# Designing a minibinder for a rhodanese domain

Our target is a rhodanese domain-containing protein.

Target sequence: MSVVSQFTPAAPVDAAAWFAHKLSFETDCADVHHAMQHGEQDFVLLHVIGSHDVFARRHLPGALHLPHREINAARMAQWPSETLFVVYCAGPHCNGADIAALKLAQLGRPVKMMLGGLTGWADEGFAFSLSEASNMK

Starting binder: SIEKYEEYLDIFEIYIDELQNYGQDGSDLDEFFDHGRRTASTYNYLYSRTEAYAAEQGGNSPEVLELLEQFEESKKDLIKVYNYYLELLQ

Backbone model:
Amino acid sequence: MSVVSQFTPAAPVDAAAWFAHKLSFETDCADVHHAMQHGEQDFVLLHVIGSHDVFARRHLPGALHLPHREINAARMAQWPSETLFVVYCAGPHCNGADIAALKLAQLGRPVKMMLGGLTGWADEGFAFSLSEASNMK
Amino acid sequence: SIEKYEEYLDIFEIYIDELQNYGQDGSDLDEFFDHGRRTASTYNYLYSRTEAYAAEQGGNSPEVLELLEQFEESKKDLIKVYNYYLELLQ
Repeated sequence: MSVVSQFTPAAPVDAAAWFAHKLSFETDCADVHHAMQHGEQDFVLLHVIGSHDVFARRHLPGALHLPHREINAARMAQWPSETLFVVYCAGPHCNGADIAALKLAQLGRPVKMMLGGLTGWADEGFAFSLSEASNMK
Repeated sequence: SIEKYEEYLDIFEIYIDELQNYGQDGSDLDEFFDHGRRTASTYNYLYSRTEAYAAEQGGNSPEVLELLEQFEESKKDLIKVYNYYLELLQ
């Protein structure tokens, strides 16, 4: 018996429920990028950390800046109640997206978290939206 | 290519920028130190991958060596900020 199988796997019905639940609140860089490339972006992409100046220098194409500490009912009122949000953070060890997702869900808003954040996006080789760094000296 | 590792430096600076949103009024210092530890862990991840790229390039590329220096300067800034807030707990 290997170190992989030493713990009995969940019953298939329990595993199906678990993985369906996981897919209901997470997405990844590849799926977000695919949606962008195919004109299938049916979500609002939120960059939920940092200052606006730092956001402007590097973010995912089409992302809006909404720091997680600024999320509240008044701020979200500009979008219809059924709008799907996809939130992301900078990458590993960054829980700002988790905090943003929690706040949006507590406000009754549909939300998913994009795993990997900016680091995952860079690792995939996907293009960023950049302000021109040479112009910002 | 070096572009990916330049992106890593920019991303590390995003972690540092977020850290500055904590501890400003002293009421969230525990969160500041938690994010500081996360930022330090991320530095280790990004820096070690940039070092590996430098070795792959023969260890002599001026552009990659400059990038490593920029990482080290950003780390010094993080350490200064972290130590300042540690002293506030005294």

All structures and binding effects here are model predictions, so experiments might tell a different story.

## 1. E7Y

If we edit the binder by E7Y, it is predicted to bind less strongly than the starting design, our first reference. In the binder's first helix, E7 lies against target R58 and F128 and forms a salt bridge with that arginine. With tyrosine, no reliable binding pose emerges. We can infer that an aromatic ring is a poor substitute for the negative charge, and E7 stays.

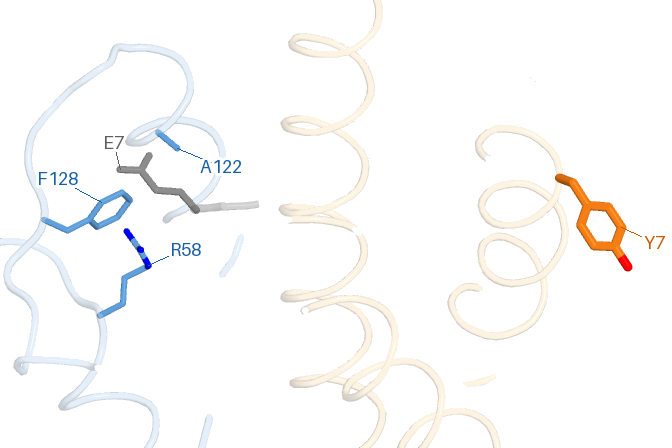
E7Y overlaid on the earlier pose, with the old side chain gray, the new one orange, and target R58, A122 and F128 blue. Dashes in these pictures mark polar contacts in a single prediction; some don't hold up in repeat predictions, and the text doesn't count them.

## 2. Y8L

Given Y8L, the candidate is expected to fall short of the reference in binding the target. Y8, next along the first helix, makes a hydrogen bond to target D123. A leucine side chain cannot make that bond, which may be why this candidate cannot be placed with confidence. We keep the tyrosine.

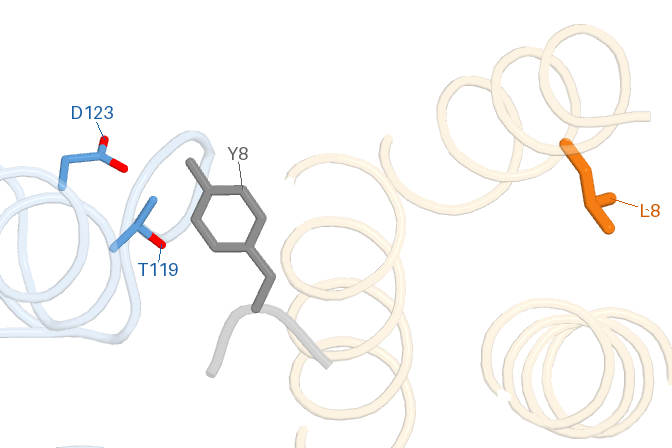
Y8L overlaid on the earlier pose, with target T119 and D123.

## 3. Y22R

Y22R may render the binder less potent than the reference, according to the prediction. From a binder loop, Y22 rests against target R69 and hydrogen-bonds to it. The replacement would bring one positive charge toward another, so repulsion is a reasonable guess, although the new pose is uncertain. The reference stands.

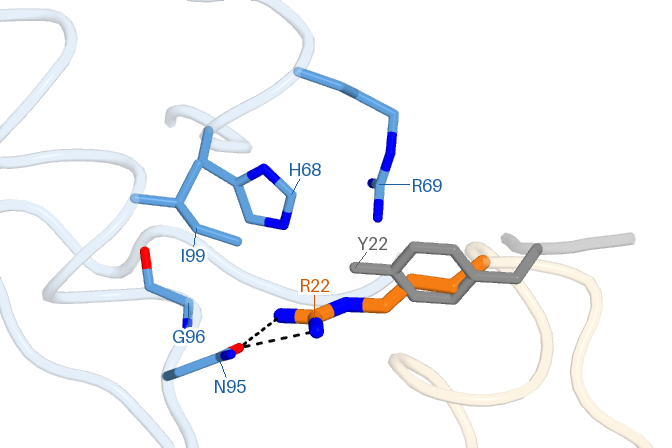
Y22R with target H68, R69, N95 and I99.

## 4. D17N

The D17N candidate's predicted affinity stays about level with the reference. D17, in the first helix, hydrogen-bonds to the backbone and side chain of target S51 and leans on target V54. Asparagine does all of this too, suggesting that shape and hydrogen bonding matter here more than charge. With no clear gain, we keep D17.

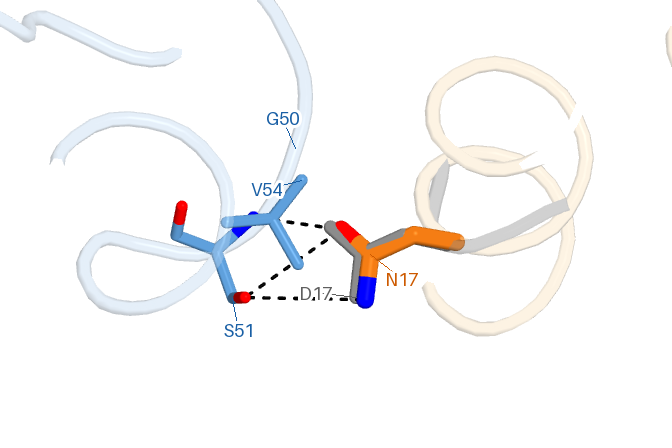
D17N with target G50, S51 and V54.

## 5. I11K

With I11K, the binder likely ranks below the reference in computed binding. Consider the surroundings of I11: it reaches from the first helix to target A90 and L118, both nonpolar. Lysine yields no dependable pose, plausibly because it is costly to strip water from a charge and bury it there. I11 remains.

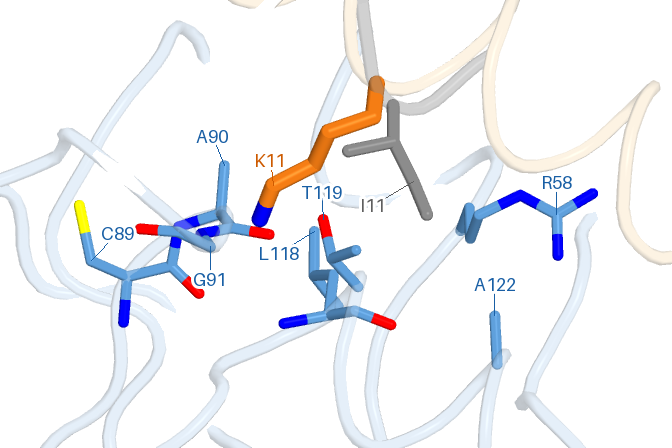
I11K overlaid on the earlier pose, with target A90, G91, L118 and their neighbours.

## 6. I11Y

Carrying I11Y, the binder forms a predicted interaction that is weaker than the reference's. Again, isoleucine's fit against target A90 and L118 gives way to an uncertain placement. Tyrosine is neutral, so charge alone cannot explain both replacements. The site seems to prefer a compact, nonpolar side chain, and we keep isoleucine.

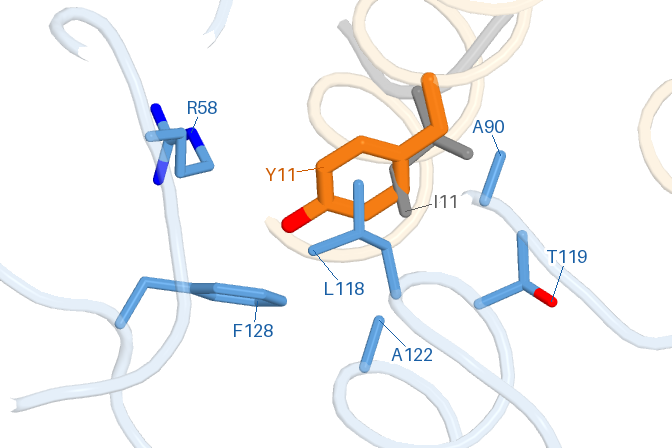
I11Y with target R58, A90, L118 and F128.

## 7. E18K

If we make the replacement E18K, the binder is expected to hold the target less strongly than the reference does. E18 is a busy residue in the first helix. It touches target I49, hydrogen-bonds to target H68 and the G50 backbone, and forms a salt bridge with target R69. Lysine reverses the charge and cannot accept hydrogen bonds, which probably explains why no convincing complex appears. E18 stays.

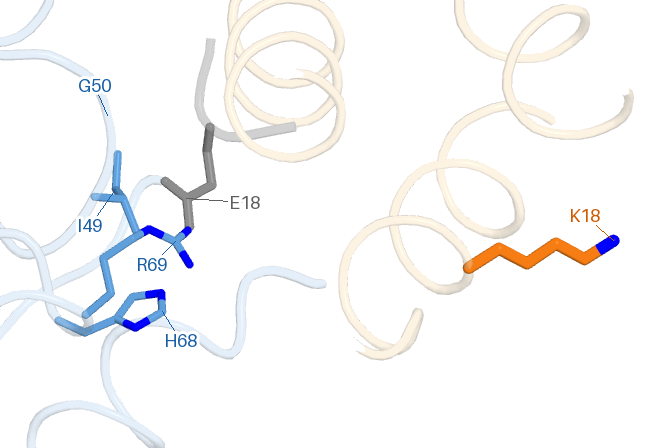
E18K overlaid on the earlier pose, with target I49, G50, H68 and R69.

## 8. D10W

Given D10W, the candidate is expected to roughly equal the reference in binding. D10, in the first helix, sits against target R58 and forms a salt bridge with it. Tryptophan gives up the bridge but spreads across target R58, L118 and F128. Meanwhile, binder I11 loses contact with target A90, and binder Y45 with target P92. Gains and losses appear to cancel, and the replacement is not carried forward.

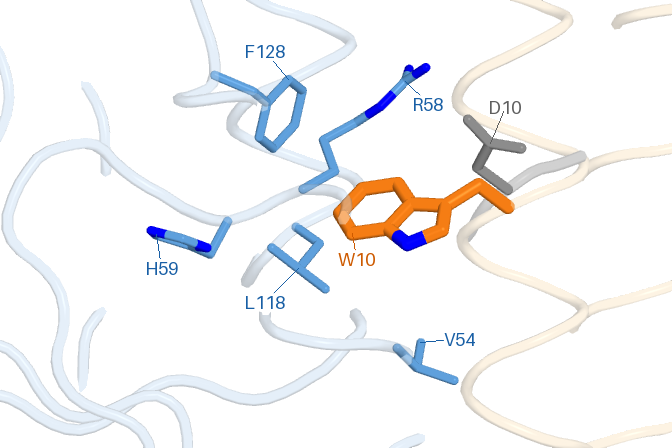
D10W with target V54, R58, L118 and F128.

## 9. Y8H

Y8H is predicted to leave the binder less potent than the reference. Histidine could in principle take over tyrosine's hydrogen bond to target D123, but we have no trustworthy pose to show whether it does. Its shorter reach may be the difficulty. The starting design is still our reference.

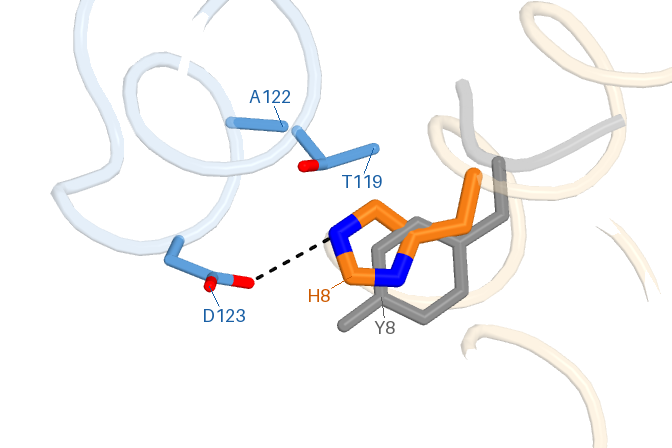
Y8H with target T119, A122 and D123.

## 10. Y45D

The Y45D candidate's computed affinity rises far above the reference. We are now in the binder's second helix, where Y45 rests on target P92. Aspartate only grazes target H93, so its own contacts hardly explain the gain. Elsewhere, though, binder Y15 acquires a hydrogen bond to the backbone of that histidine. Perhaps removing the bulky ring lets the binder settle better against this target loop. This candidate becomes the reference.

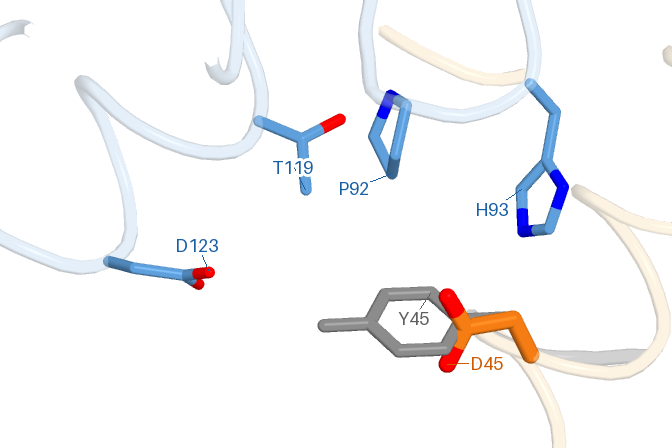
Y45D with target P92, H93, T119 and D123.

## 11. E18F

With E18F, the binder likely ranks far below the new reference in predicted binding. Phenylalanine might still cover target I49, but it cannot reproduce glutamate's polar bonds to target G50, H68 and R69, and its pose is unresolved. Taken with the lysine result, this points to a need for the carboxylate, which we keep.

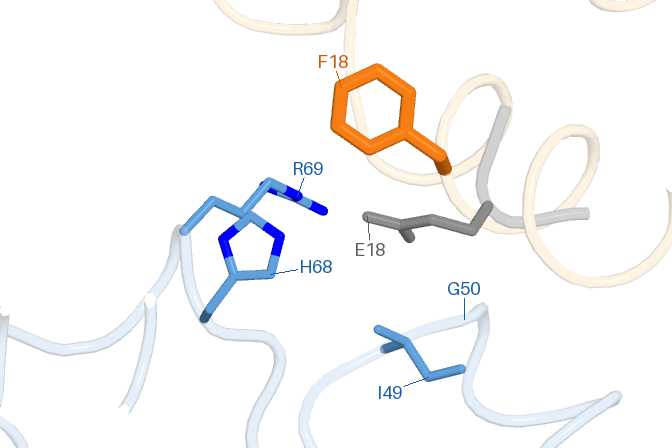
E18F with target I49, G50, H68 and R69.

## 12. D10W

Carrying D10W, now on top of Y45D, the binder forms a modelled interaction far weaker than the reference's. The salt bridge to target R58 is again given up, but this time no credible pose shows the tryptophan compensating. The contacts do not tell us why the background matters so much. Notice that a replacement tolerated in one design can be costly in a close relative. D10 stays.

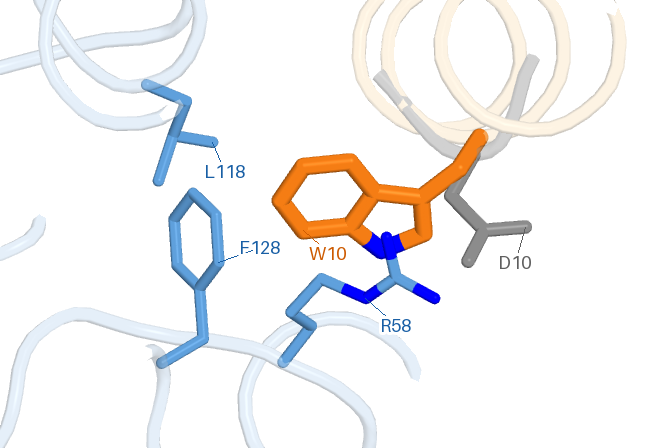
D10W with target R58, L118 and F128.

## 13. D17I

If we edit the reference by D17I, it is predicted to bind far less strongly. Isoleucine could suit target V54, but its side chain cannot make aspartate's hydrogen bonds to target S51, and the candidate finds no clear placement. Since asparagine keeps those bonds and is tolerated in the starting design, their loss is the likely cause. We retain D17.

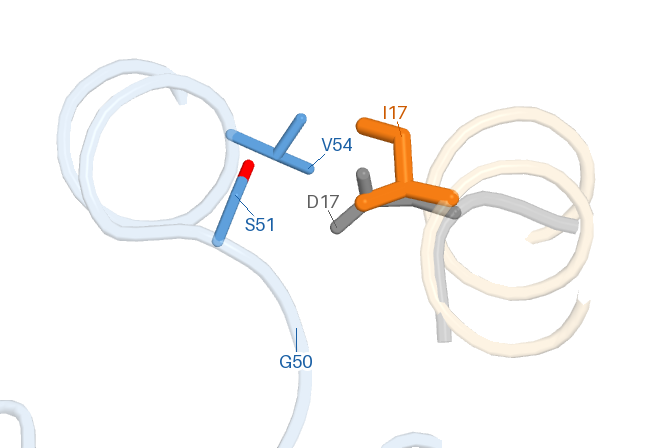
D17I overlaid on the earlier pose, with target G50, S51 and V54.

## 14. Y8H

Given Y8H, this time alongside Y45D, the candidate is expected to fall short of the reference in binding. Here we do get a pose, and histidine hydrogen-bonds to target D123 as tyrosine does. So having the bond is apparently not enough. Tyrosine's larger ring or bonding geometry may matter, though the contacts leave that open. Y8 remains.

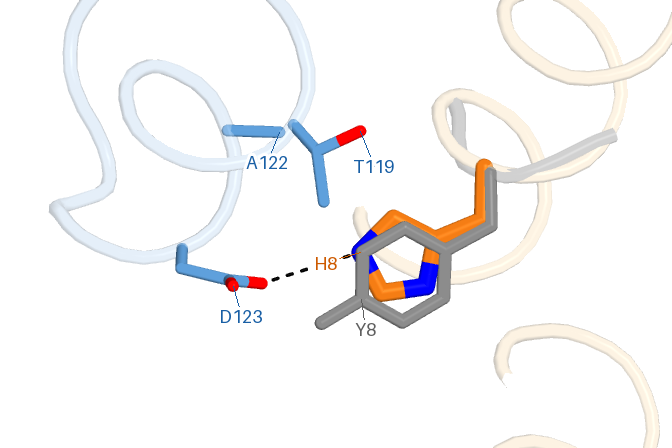
Y8H with target T119, A122 and D123.

## 15. D45M

D45M may leave the binder about as potent as the reference, the prediction suggests. Where aspartate brushes target H93, methionine lies against target P92. Binder Y8, I14 and Y15 gain contacts with target A122, R58 and G91, respectively. In exchange, Y15 loses its packing against target H93 and its hydrogen bonds to the target backbone at H93 and C94.

That such different side chains fare alike suggests the earlier gain owes more to removing tyrosine than to adding charge. We continue with D45.

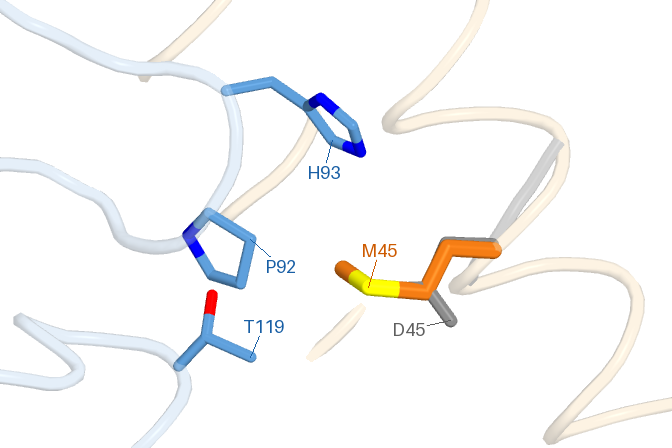
D45M with target P92, H93 and T119.

## 16. H35Y

The H35Y candidate's predicted affinity climbs above the reference. H35, in the second helix, has no lasting contact with the target, whereas tyrosine reaches target C94. Binder Y22 also regains its packing against target R69, seen in the starting design. The longer aromatic side chain plausibly extends the interface. This candidate, carrying Y45D and H35Y, becomes the reference.

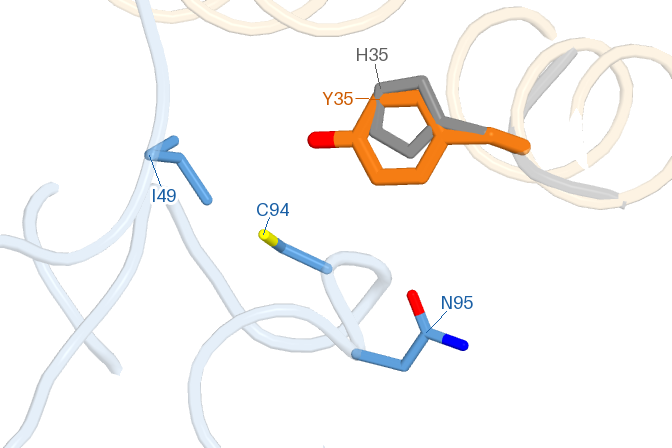
H35Y with target I49, C94 and N95.

## 17. T42A

With T42A, the binder likely ranks above the reference in computed binding. T42, also in the second helix, hydrogen-bonds to the backbone of target P92 in the starting design, but in the reference it merely skims target H93. Alanine nestles against that histidine, and binder D45 now packs against and hydrogen-bonds to it as well. A smaller side chain seems to allow a closer fit, and we keep the replacement.

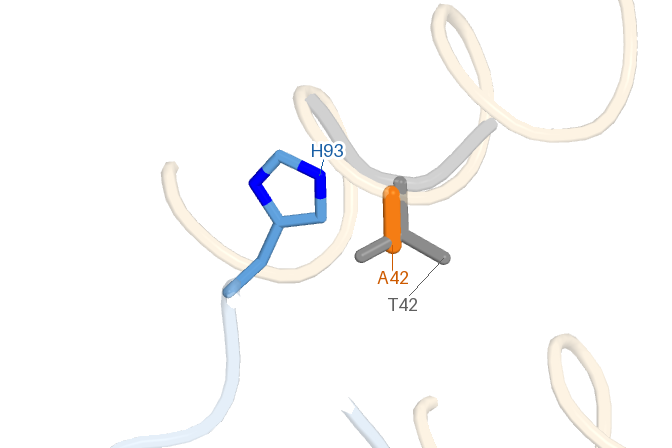
T42A with target H93.

## What this target wants from a binder

Our best design combines Y45D, H35Y and T42A, all in the second helix. It is predicted to bind far better than the starting design, and its interface is modelled with confidence.

Final binder: SIEKYEEYLDIFEIYIDELQNYGQDGSDLDEFFDYGRRTASAYNDLYSRTEAYAAEQGGNSPEVLELLEQFEESKKDLIKVYNYYLELLQ

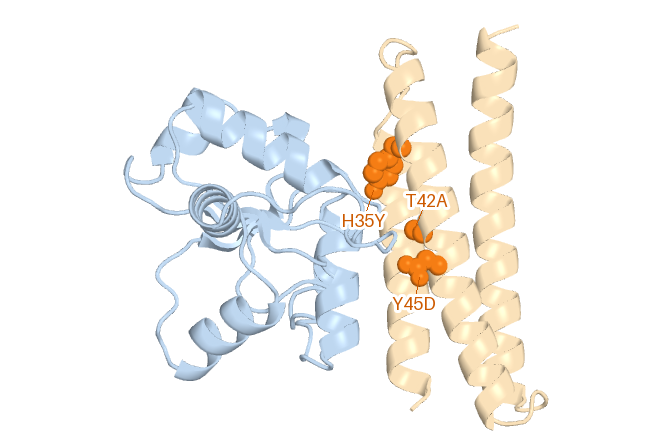
The final complex, with the target pale blue, the binder pale orange, and the side chains changed by H35Y, T42A and Y45D as orange spheres.

Along the binder's first helix, the predictions favor a nonpolar centre with polar partners around it. Binder I11 and I14 cover the patch formed by target I49, V54, A90 and L118. Acidic side chains at binder positions 7 and 10 pair with target R58, while binder E18 engages target G50, H68 and R69. Position 8 prefers tyrosine facing target D123, and position 17 suits aspartate or asparagine facing target S51. Just beyond the helix, binder Y22 lies against target R69.

Around the target loop from A90 to C94, the predictions favor a close fit: tyrosine at binder position 35, a small alanine at 42, and aspartate at 45, where methionine does about as well in the background tested. Binder Y15, R38 and S41 also hold this loop, and binder R49 pairs with target D123, although these positions, like I14, go untested.

Finally, the predictions argue against charge or aromatic bulk at binder position 11, positive charge facing target R69, and tyrosine at 7 or 45. They make tryptophan at 10 a risk, and they strongly disfavor trading the hydrogen bonds at 17 and 18 for nonpolar side chains.